# An antibody Fv against ribosome-binding factor A

The target is ribosome-binding factor A from *Gemella*.

Target sequence: MSELRVNRLAEQIKKEITYVLATKVKNHDLGFVTVTEVALTGDYSQAKVFYTVLGGEREKEKTKEAFKKIKGFVKSEVAKKIKIRKFPELIFQYDTTAEYALHIESLIASVSKKENNEE

Starting Fv: VH: EVQLVQSGAEVKKPGESLKISCKGSGYSFTKYYIGWVRQMPGKGLEWMGDIDPSDSETYYSEKFKVQVTISADKSISTAYLQWSSLKASDTAMYYCARLASKIMPYFLYWGQGTLVTVSS VL: DIVMTQTPLSLSVTPGQPASISCRSSQSLEIDPDISALHWYLQKPGQSPQLLIYEASNRYEGVPDRFSGSGSGTDFTLKISRVEAEDVGVYYCMQELEDPLTFGQGTKVEIK

This is the structural model for those sequences.
Amino acid sequence: MSELRVNRLAEQIKKEITYVLATKVKNHDLGFVTVTEVALTGDYSQAKVFYTVLGGEREKEKTKEAFKKIKGFVKSEVAKKIKIRKFPELIFQYDTTAEYALHIESLIASVSKKENNEE
Amino acid sequence: EVQLVQSGAEVKKPGESLKISCKGSGYSFTKYYIGWVRQMPGKGLEWMGDIDPSDSETYYSEKFKVQVTISADKSISTAYLQWSSLKASDTAMYYCARLASKIMPYFLYWGQGTLVTVSS
Amino acid sequence: DIVMTQTPLSLSVTPGQPASISCRSSQSLEIDPDISALHWYLQKPGQSPQLLIYEASNRYEGVPDRFSGSGSGTDFTLKISRVEAEDVGVYYCMQELEDPLTFGQGTKVEIK
Repeated sequence: MSELRVNRLAEQIKKEITYVLATKVKNHDLGFVTVTEVALTGDYSQAKVFYTVLGGEREKEKTKEAFKKIKGFVKSEVAKKIKIRKFPELIFQYDTTAEYALHIESLIASVSKKENNEE
Repeated sequence: EVQLVQSGAEVKKPGESLKISCKGSGYSFTKYYIGWVRQMPGKGLEWMGDIDPSDSETYYSEKFKVQVTISADKSISTAYLQWSSLKASDTAMYYCARLASKIMPYFLYWGQGTLVTVSS
Repeated sequence: DIVMTQTPLSLSVTPGQPASISCRSSQSLEIDPDISALHWYLQKPGQSPQLLIYEASNRYEGVPDRFSGSGSGTDFTLKISRVEAEDVGVYYCMQELEDPLTFGQGTKVEIK
């Protein structure tokens, strides 16, 4: 199995999803979304799409609900550009890694000025 | 350890129906496509089509689309190739093969072949 | 359909000598800068085909290192550095860029 080929497919999917979300989706509740990573599952039947969104918990929930409504459309549009026999099902997940990294940076900054908070 | 075992040779007359089988073992049957390849006597290899055993979605060469039916029974890890009405021109060796993955459609493991002879 | 053209169609080789088989496609098989949708199979007499080289240049496990593949775009080559008696058979290139999957006509390799 070519790891390079799988990784490049995942990057291509990430690129095309980003384009579709930015240019072809009109759902206002989607918010200011950034796709951070795409990971293909073991039998390539699913692609996990990790994202962040600008805002607090309310915006996160709106974005989550918006993805439920648009994922079929996004899959269809991206599948037009990516030539594989069966395009994977898209599973959108909030990227807690990015949120954790920003929290750690905030914690580091607060140590230089004032006391830490537990994350 | 991965094995594809095909049903035995067949001798048929024009107009008869036929269903040949390909049983997979040693791997997760529904995670990979099974393809069918024809080799006419003294000729090269021709792709006929593939099936996804997980949901029975099939991909046919236009040449074979109306001539054969590809199917699978995932409960017994078996794929099938069938004709409703054989012609003498269907005389050939038929191979099943497992693809490398659902996104890399090249043939990795091959069955032993099933010789089909159609003559009056 | 992508047409795959092999040359030569037949090759008679003195044992221990090199052999080279060309495969040309009617359109580029490039998936990505370093990845070509081109594969090589060997069918030994009386046997099923077997994978030799995948993605133009990668030897499948268990394939001797006297086999090598090269090329990109529309022009691909399979080389056998020193032909042995067990290398006799018909060699096929195949493209998987688009359906229908298509094979070259085959190159029969014999020992003289």

Every structure and outcome here comes from computational prediction, and none has been measured in an experiment.

## The heavy CDR3 and light CDR1 loops

The first mutant changes heavy Lys102 to Arg and heavy Pro105 to Leu (numbered sequentially along each chain). It is favored by the calculation and becomes the current lead. Heavy Arg102 rests against target Tyr44, which the lysine only grazes, although it also lies near the like charge of target Lys86. Heavy Leu105 takes over the proline's contact with target Arg85. Either substitution could account for the gain.

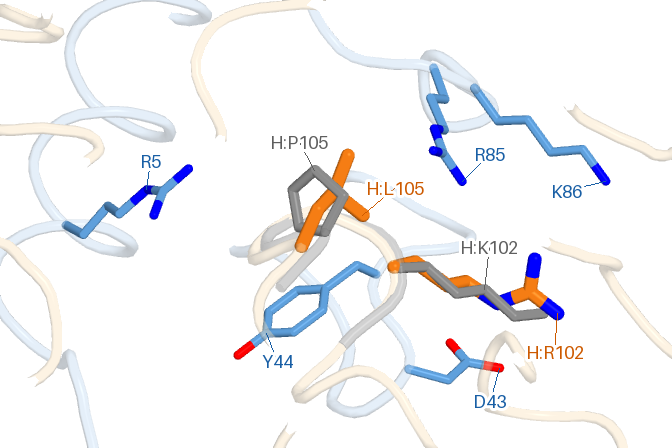
Heavy Lys102 to Arg and Pro105 to Leu near target Tyr44, Arg85 and Lys86, with old side chains gray, new ones orange and target residues blue. Dashes in these pictures mark polar contacts in a single prediction; the text goes by what most predictions agree on, which may be fewer bonds.

Heavy Met104 to Asp with light Pro33 to Phe is disfavored. The aspartate forms a salt bridge with target Arg5 but gives up the methionine's packing against target Arg5 and Tyr44. The phenylalanine trades a backbone hydrogen bond to target Arg8 for packing. The new ion pair apparently does not repay these losses.

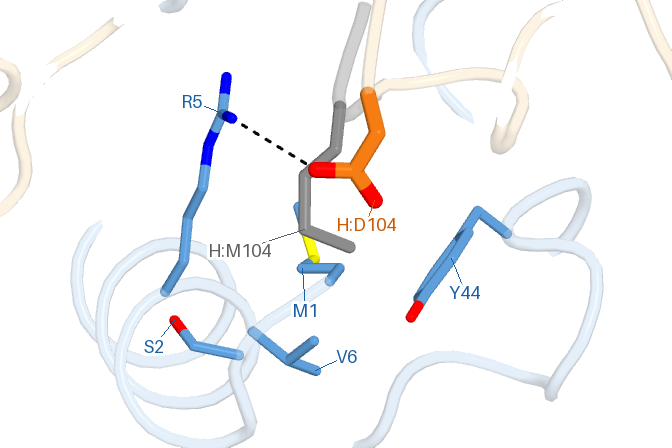
Heavy Met104 to Asp near target Met1, Arg5 and Tyr44.

Pairing heavy Ser101 to Ile with light Ile35 to Leu is strongly disfavored. Heavy residue 101 still meets target Tyr44, while the leucine exchanges target Leu4 for Arg8, and light Glu55 loses a hydrogen bond to target Ser2. Altered branching may spoil the fit against the target's N-terminal helix.

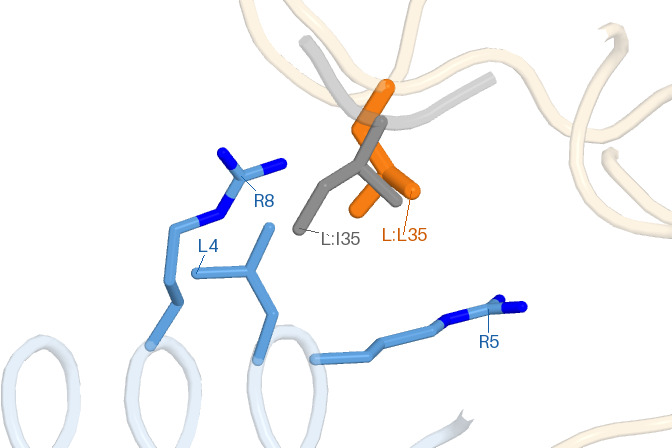
Light Ile35 to Leu beside target Leu4, Arg5 and Arg8.

## The heavy chain around target Ile84, Arg85 and Lys86

Heavy Asp50 to Gln with heavy Glu57 to Tyr is strongly disfavored by the calculation. In the current lead, these acids form salt bridges with target Arg85 and Lys86, respectively. The mutant cannot be placed reliably on the target, so its contacts are unknown, but removing two complementary charges is a plausible cause.

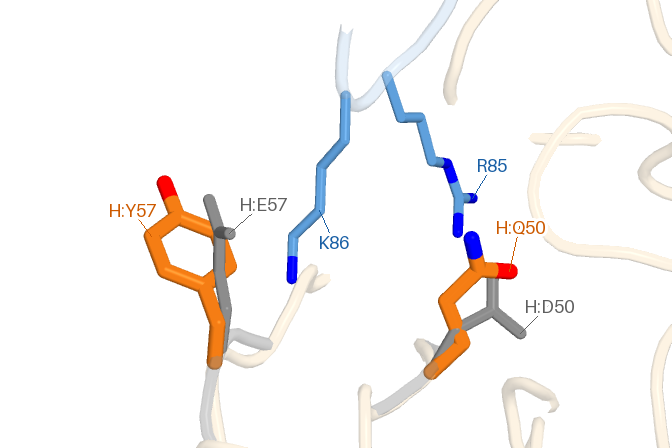
Heavy Asp50 to Gln and Glu57 to Tyr, superimposed on the current lead's pose near target Arg85 and Lys86.

The next mutant, heavy Ile103 to Asn with light Ile31 to Leu, is disfavored. The asparagine keeps the backbone hydrogen bond to target Arg5 and the contact with Tyr44, but leaves target Leu9 for Ile84. An amide probably suits these nonpolar neighbors less well. Light residue 31 only brushes target Arg5 in either form.

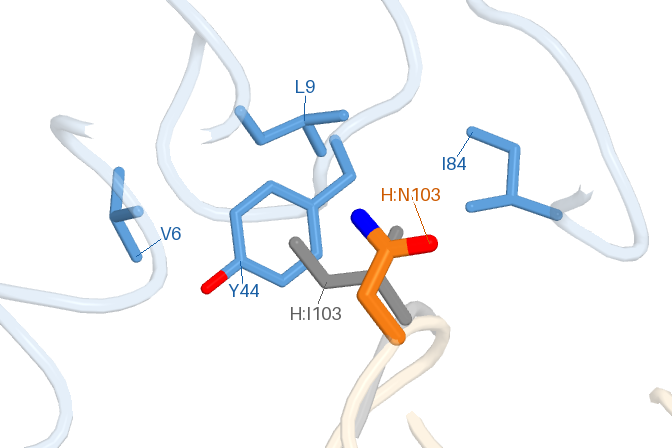
Heavy Ile103 to Asn among target Leu9, Tyr44 and Ile84.

When heavy Asp50 to Asn accompanies heavy Arg102 to Ala, the calculation strongly disfavors the result and yields no dependable arrangement of the complex. The substitutions remove the charge paired with target Arg85 and a side chain lying against target Tyr44. Both mutants that neutralize heavy Asp50 fare badly, suggesting that its charge matters, though neither changes it alone.

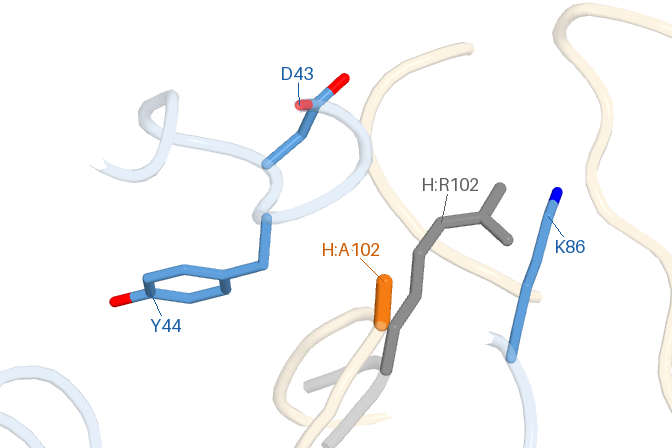
Heavy Arg102 to Ala near target Asp43, Tyr44 and Lys86.

## The target's N-terminus and first helix

Light Glu30 to Leu with light Ala37 to Leu is favored, and both pass into the current lead. Neither original residue makes a lasting target contact. Light Leu30 remains uninvolved, whereas light Leu37 reaches target Arg5. Better packing around that arginine is the likelier explanation, although an indirect effect of removing the glutamate is possible.

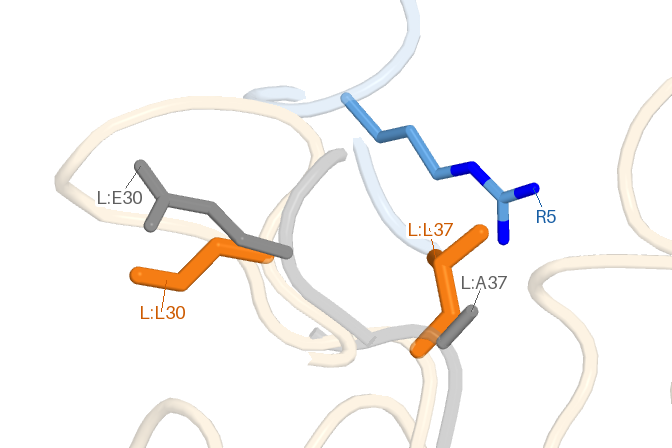
Light Ala37 to Leu and Glu30 to Leu, shown with target Arg5.

Heavy Leu99 to Tyr plus light Asp34 to Tyr is disfavored by the calculation. Heavy residue 99 stays at the fringe of target Arg85. Light Tyr34 offers no stable contact in place of the salt bridge to target Arg8, which probably contributes to the decline.

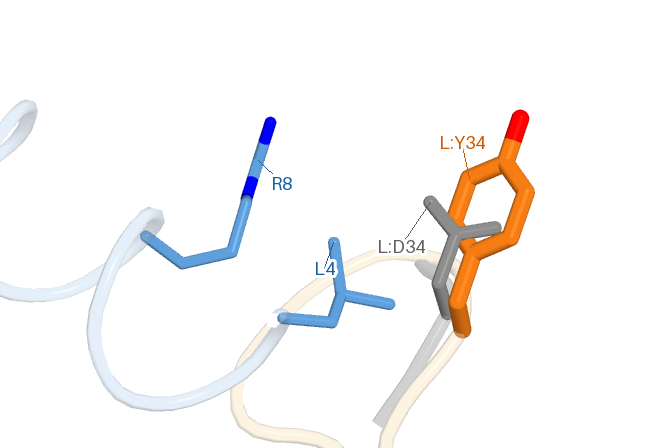
Light Asp34 to Tyr near target Leu4 and Arg8.

Changing heavy Ser101 to Asp and heavy Met104 to Ser is favored, making this mutant the current lead. The methionine's packing against target Met1, Ser2 and Arg5 gives way to polar contacts. Heavy Asp101, Ser104 and Tyr106 all hydrogen-bond to the backbone of target Met1, and heavy Ser104 also bonds to target Arg5, although heavy Ile103 loses its backbone bond there. The small serine may let the target's chain end settle among these partners.

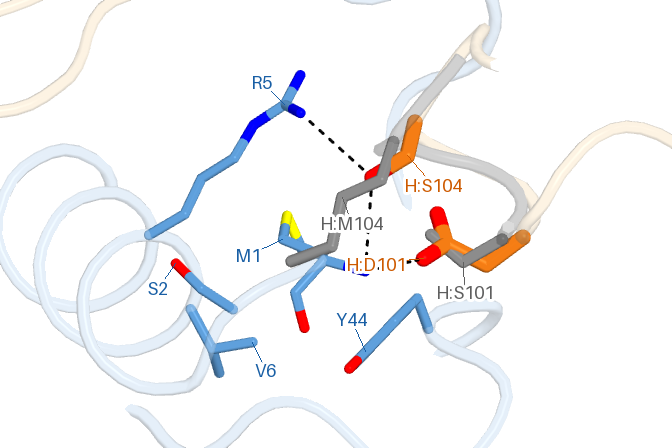
Heavy Met104 to Ser and Ser101 to Asp around target Met1, Arg5 and Tyr44.

A mutant carrying heavy Arg102 to His and light Ile35 to Val is disfavored. Histidine removes the like charge near target Lys86 but only skims the surface. The shorter valine keeps target Leu4 and Arg5 and loses Arg8, which the isoleucine now reaches. Lost packing may outweigh any electrostatic relief.

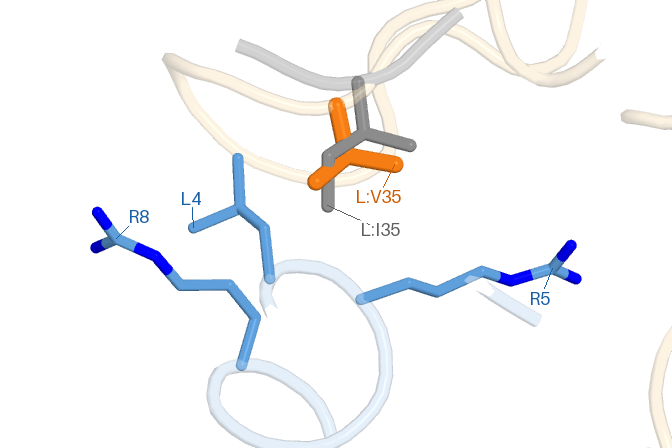
Light Ile35 to Val beside target Leu4, Arg5 and Arg8.

Heavy Ser104 to His together with light Glu55 to Leu is strongly disfavored. The histidine lies against target Ser2 and Arg5 without the serine's hydrogen bonds. The leucine forfeits the glutamate's salt bridge to target Arg5 and its hydrogen bonds to target Ser2. Packing seems a poor replacement for this polar network.

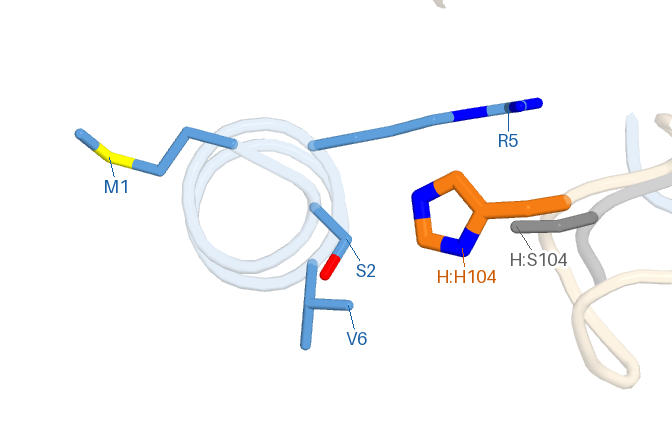
Heavy Ser104 to His near target Met1, Ser2 and Arg5.

## The partners of target Arg85 and Arg5

With light Asn58 to Ser and light Asp99 to Gln, the calculation is essentially indifferent, and the current lead is retained. The serine loses only a faint contact with target Ser2, while the glutamine replaces a salt bridge to target Arg85 with a hydrogen bond. A neutral partner may suffice because heavy Asp50 still supplies a countercharge.

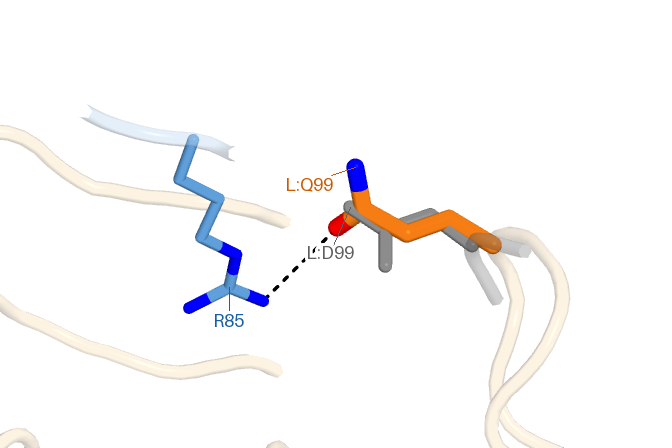
Light Asp99 to Gln beside target Arg85.

Light Leu37 to Ala with light Glu96 to Asp is strongly disfavored. The shorter acid keeps its salt bridge to target Arg5, but the alanine scarcely reaches that residue, and heavy Ser104 and Tyr106 lose their hydrogen bonds to the target. Shortening two of the arginine's neighbors may unsettle the whole N-terminal segment.

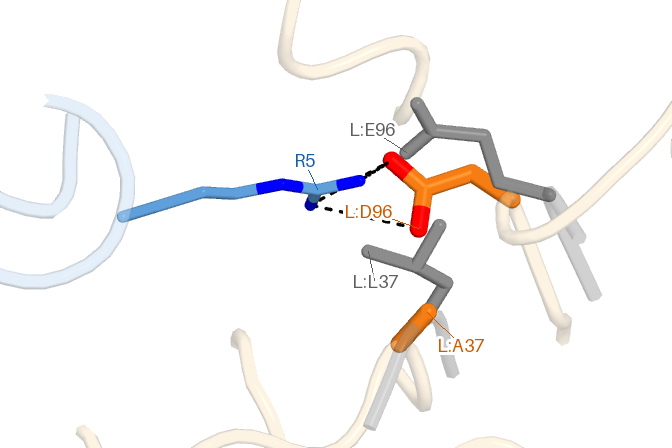
Light Glu96 to Asp and Leu37 to Ala around target Arg5.

Two reversions, heavy Ser104 to Met and light Leu37 to Ala, are together strongly disfavored by the calculation. Methionine regains its packing, but the hydrogen bonds from heavy residues 101, 104 and 106 to target Met1 disappear, as does the leucine's contact with target Arg5. This mutant and the previous one both implicate light residue 37 without isolating it.

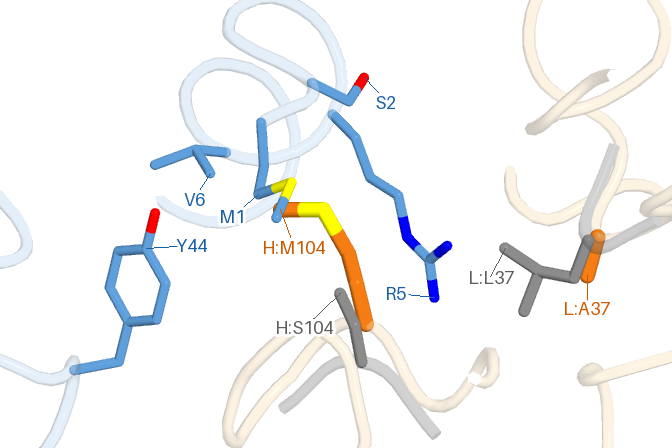
Heavy Ser104 to Met and light Leu37 to Ala near target Met1, Ser2 and Arg5.

## Around target Met1, Ser2 and Asp43

Combining heavy Ser104 to Asn with light Tyr54 to Asn is strongly disfavored. Heavy Asn104 still bonds to target Arg5, yet the hydrogen bonds to target Met1 are lost. On the light chain, the framework tyrosine's packing against target Ser2 dwindles to a glancing touch. Polarity alone may not be enough at heavy position 104.

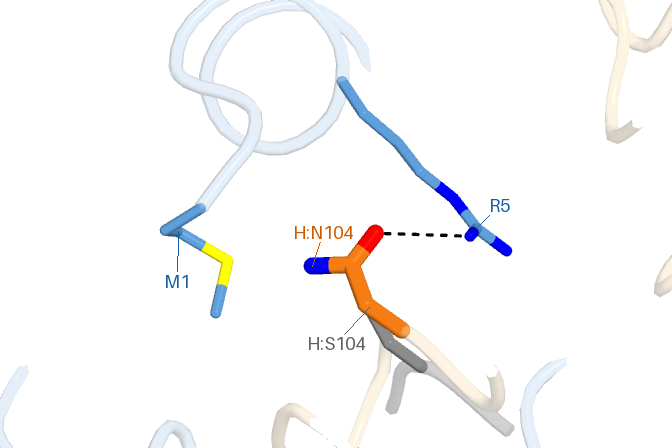
Heavy Ser104 to Asn near target Met1 and Arg5.

Heavy Asp55 to Glu and light Glu55 to Tyr give a mutant that the calculation strongly disfavors. The longer heavy-chain acid preserves its salt bridge to target Lys86, though its neighbors lose packing there. The tyrosine touches target Arg5 but has neither the salt bridge nor the hydrogen bonds to target Ser2, probably the greater cost.

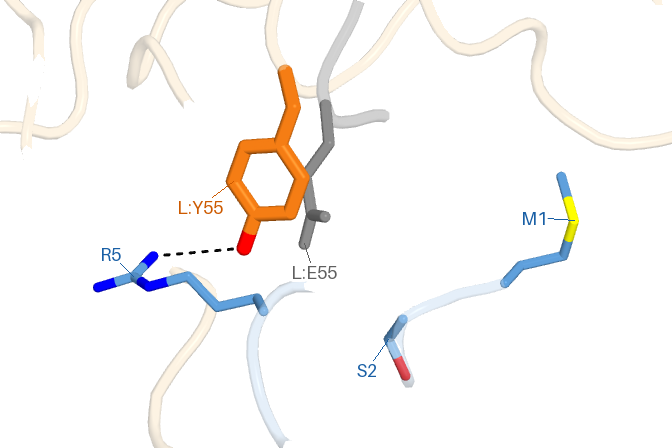
Light Glu55 to Tyr near target Met1, Ser2 and Arg5.

Heavy Lys31 to Ser with heavy Asp101 to Ser is disfavored. The lysine's salt bridge to target Asp43 disappears, and heavy residues 101 and 104 both stop bonding to target Met1. Heavy Ser104 may therefore rely on the aspartate to position the chain end.

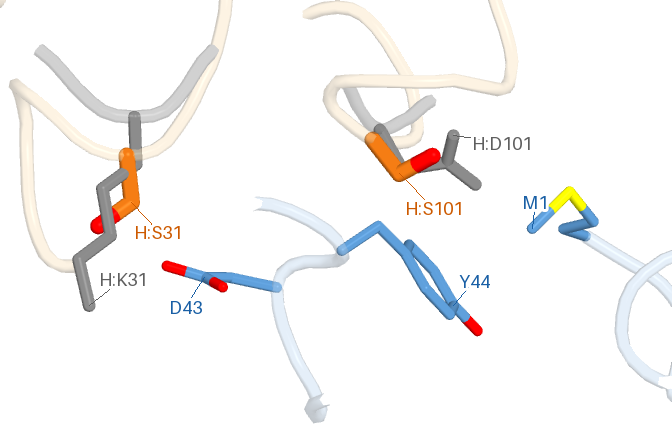
Heavy Asp101 to Ser and Lys31 to Ser near target Met1, Asp43 and Tyr44.

## The whole interface

The best design overall is the ninth mutant, which the calculation strongly favors over the start and models with a confident interface. It carries heavy Ser101 to Asp, Lys102 to Arg, Met104 to Ser and Pro105 to Leu, with light Glu30 to Leu and Ala37 to Leu.

Final Fv: VH: EVQLVQSGAEVKKPGESLKISCKGSGYSFTKYYIGWVRQMPGKGLEWMGDIDPSDSETYYSEKFKVQVTISADKSISTAYLQWSSLKASDTAMYYCARLADRISLYFLYWGQGTLVTVSS VL: DIVMTQTPLSLSVTPGQPASISCRSSQSLLIDPDISLLHWYLQKPGQSPQLLIYEASNRYEGVPDRFSGSGSGTDFTLKISRVEAEDVGVYYCMQELEDPLTFGQGTKVEIK

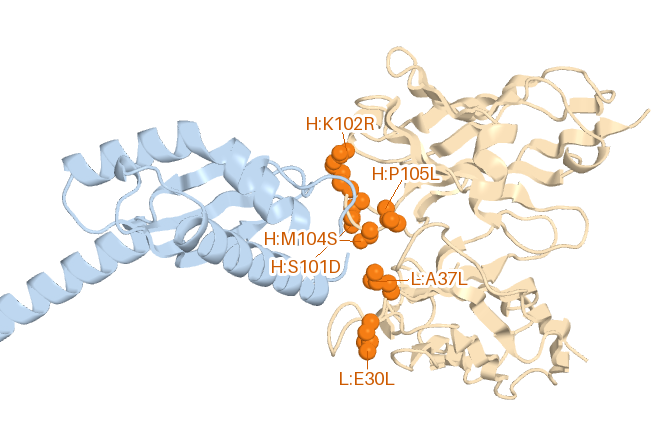
The final complex, with the target pale blue, the binder pale orange and side chains that differ from the start as orange spheres.

The predictions favor acids facing the target's two basic patches. Heavy Asp50 pairs with target Arg85, and heavy Asp52, Asp55 and Glu57 with target Lys86. Light Glu55 and Glu96 engage target Arg5, and light Asp32 and Asp34 engage target Arg8. Light position 99 appears to tolerate a neutral hydrogen-bonding side chain.

They also favor aliphatic packing from heavy Ile103, light Ile35 and light Leu37, and hydrogen bonds to the backbone of target Met1 from heavy Asp101, Tyr106 and a small Ser104. Because the substitutions come in pairs, these preferences remain inferences. They argue against neutralizing heavy Asp50, light Asp34 or light Glu55, shortening the side chains around target Arg5, and crowding the target's N-terminus with a larger residue at heavy position 104.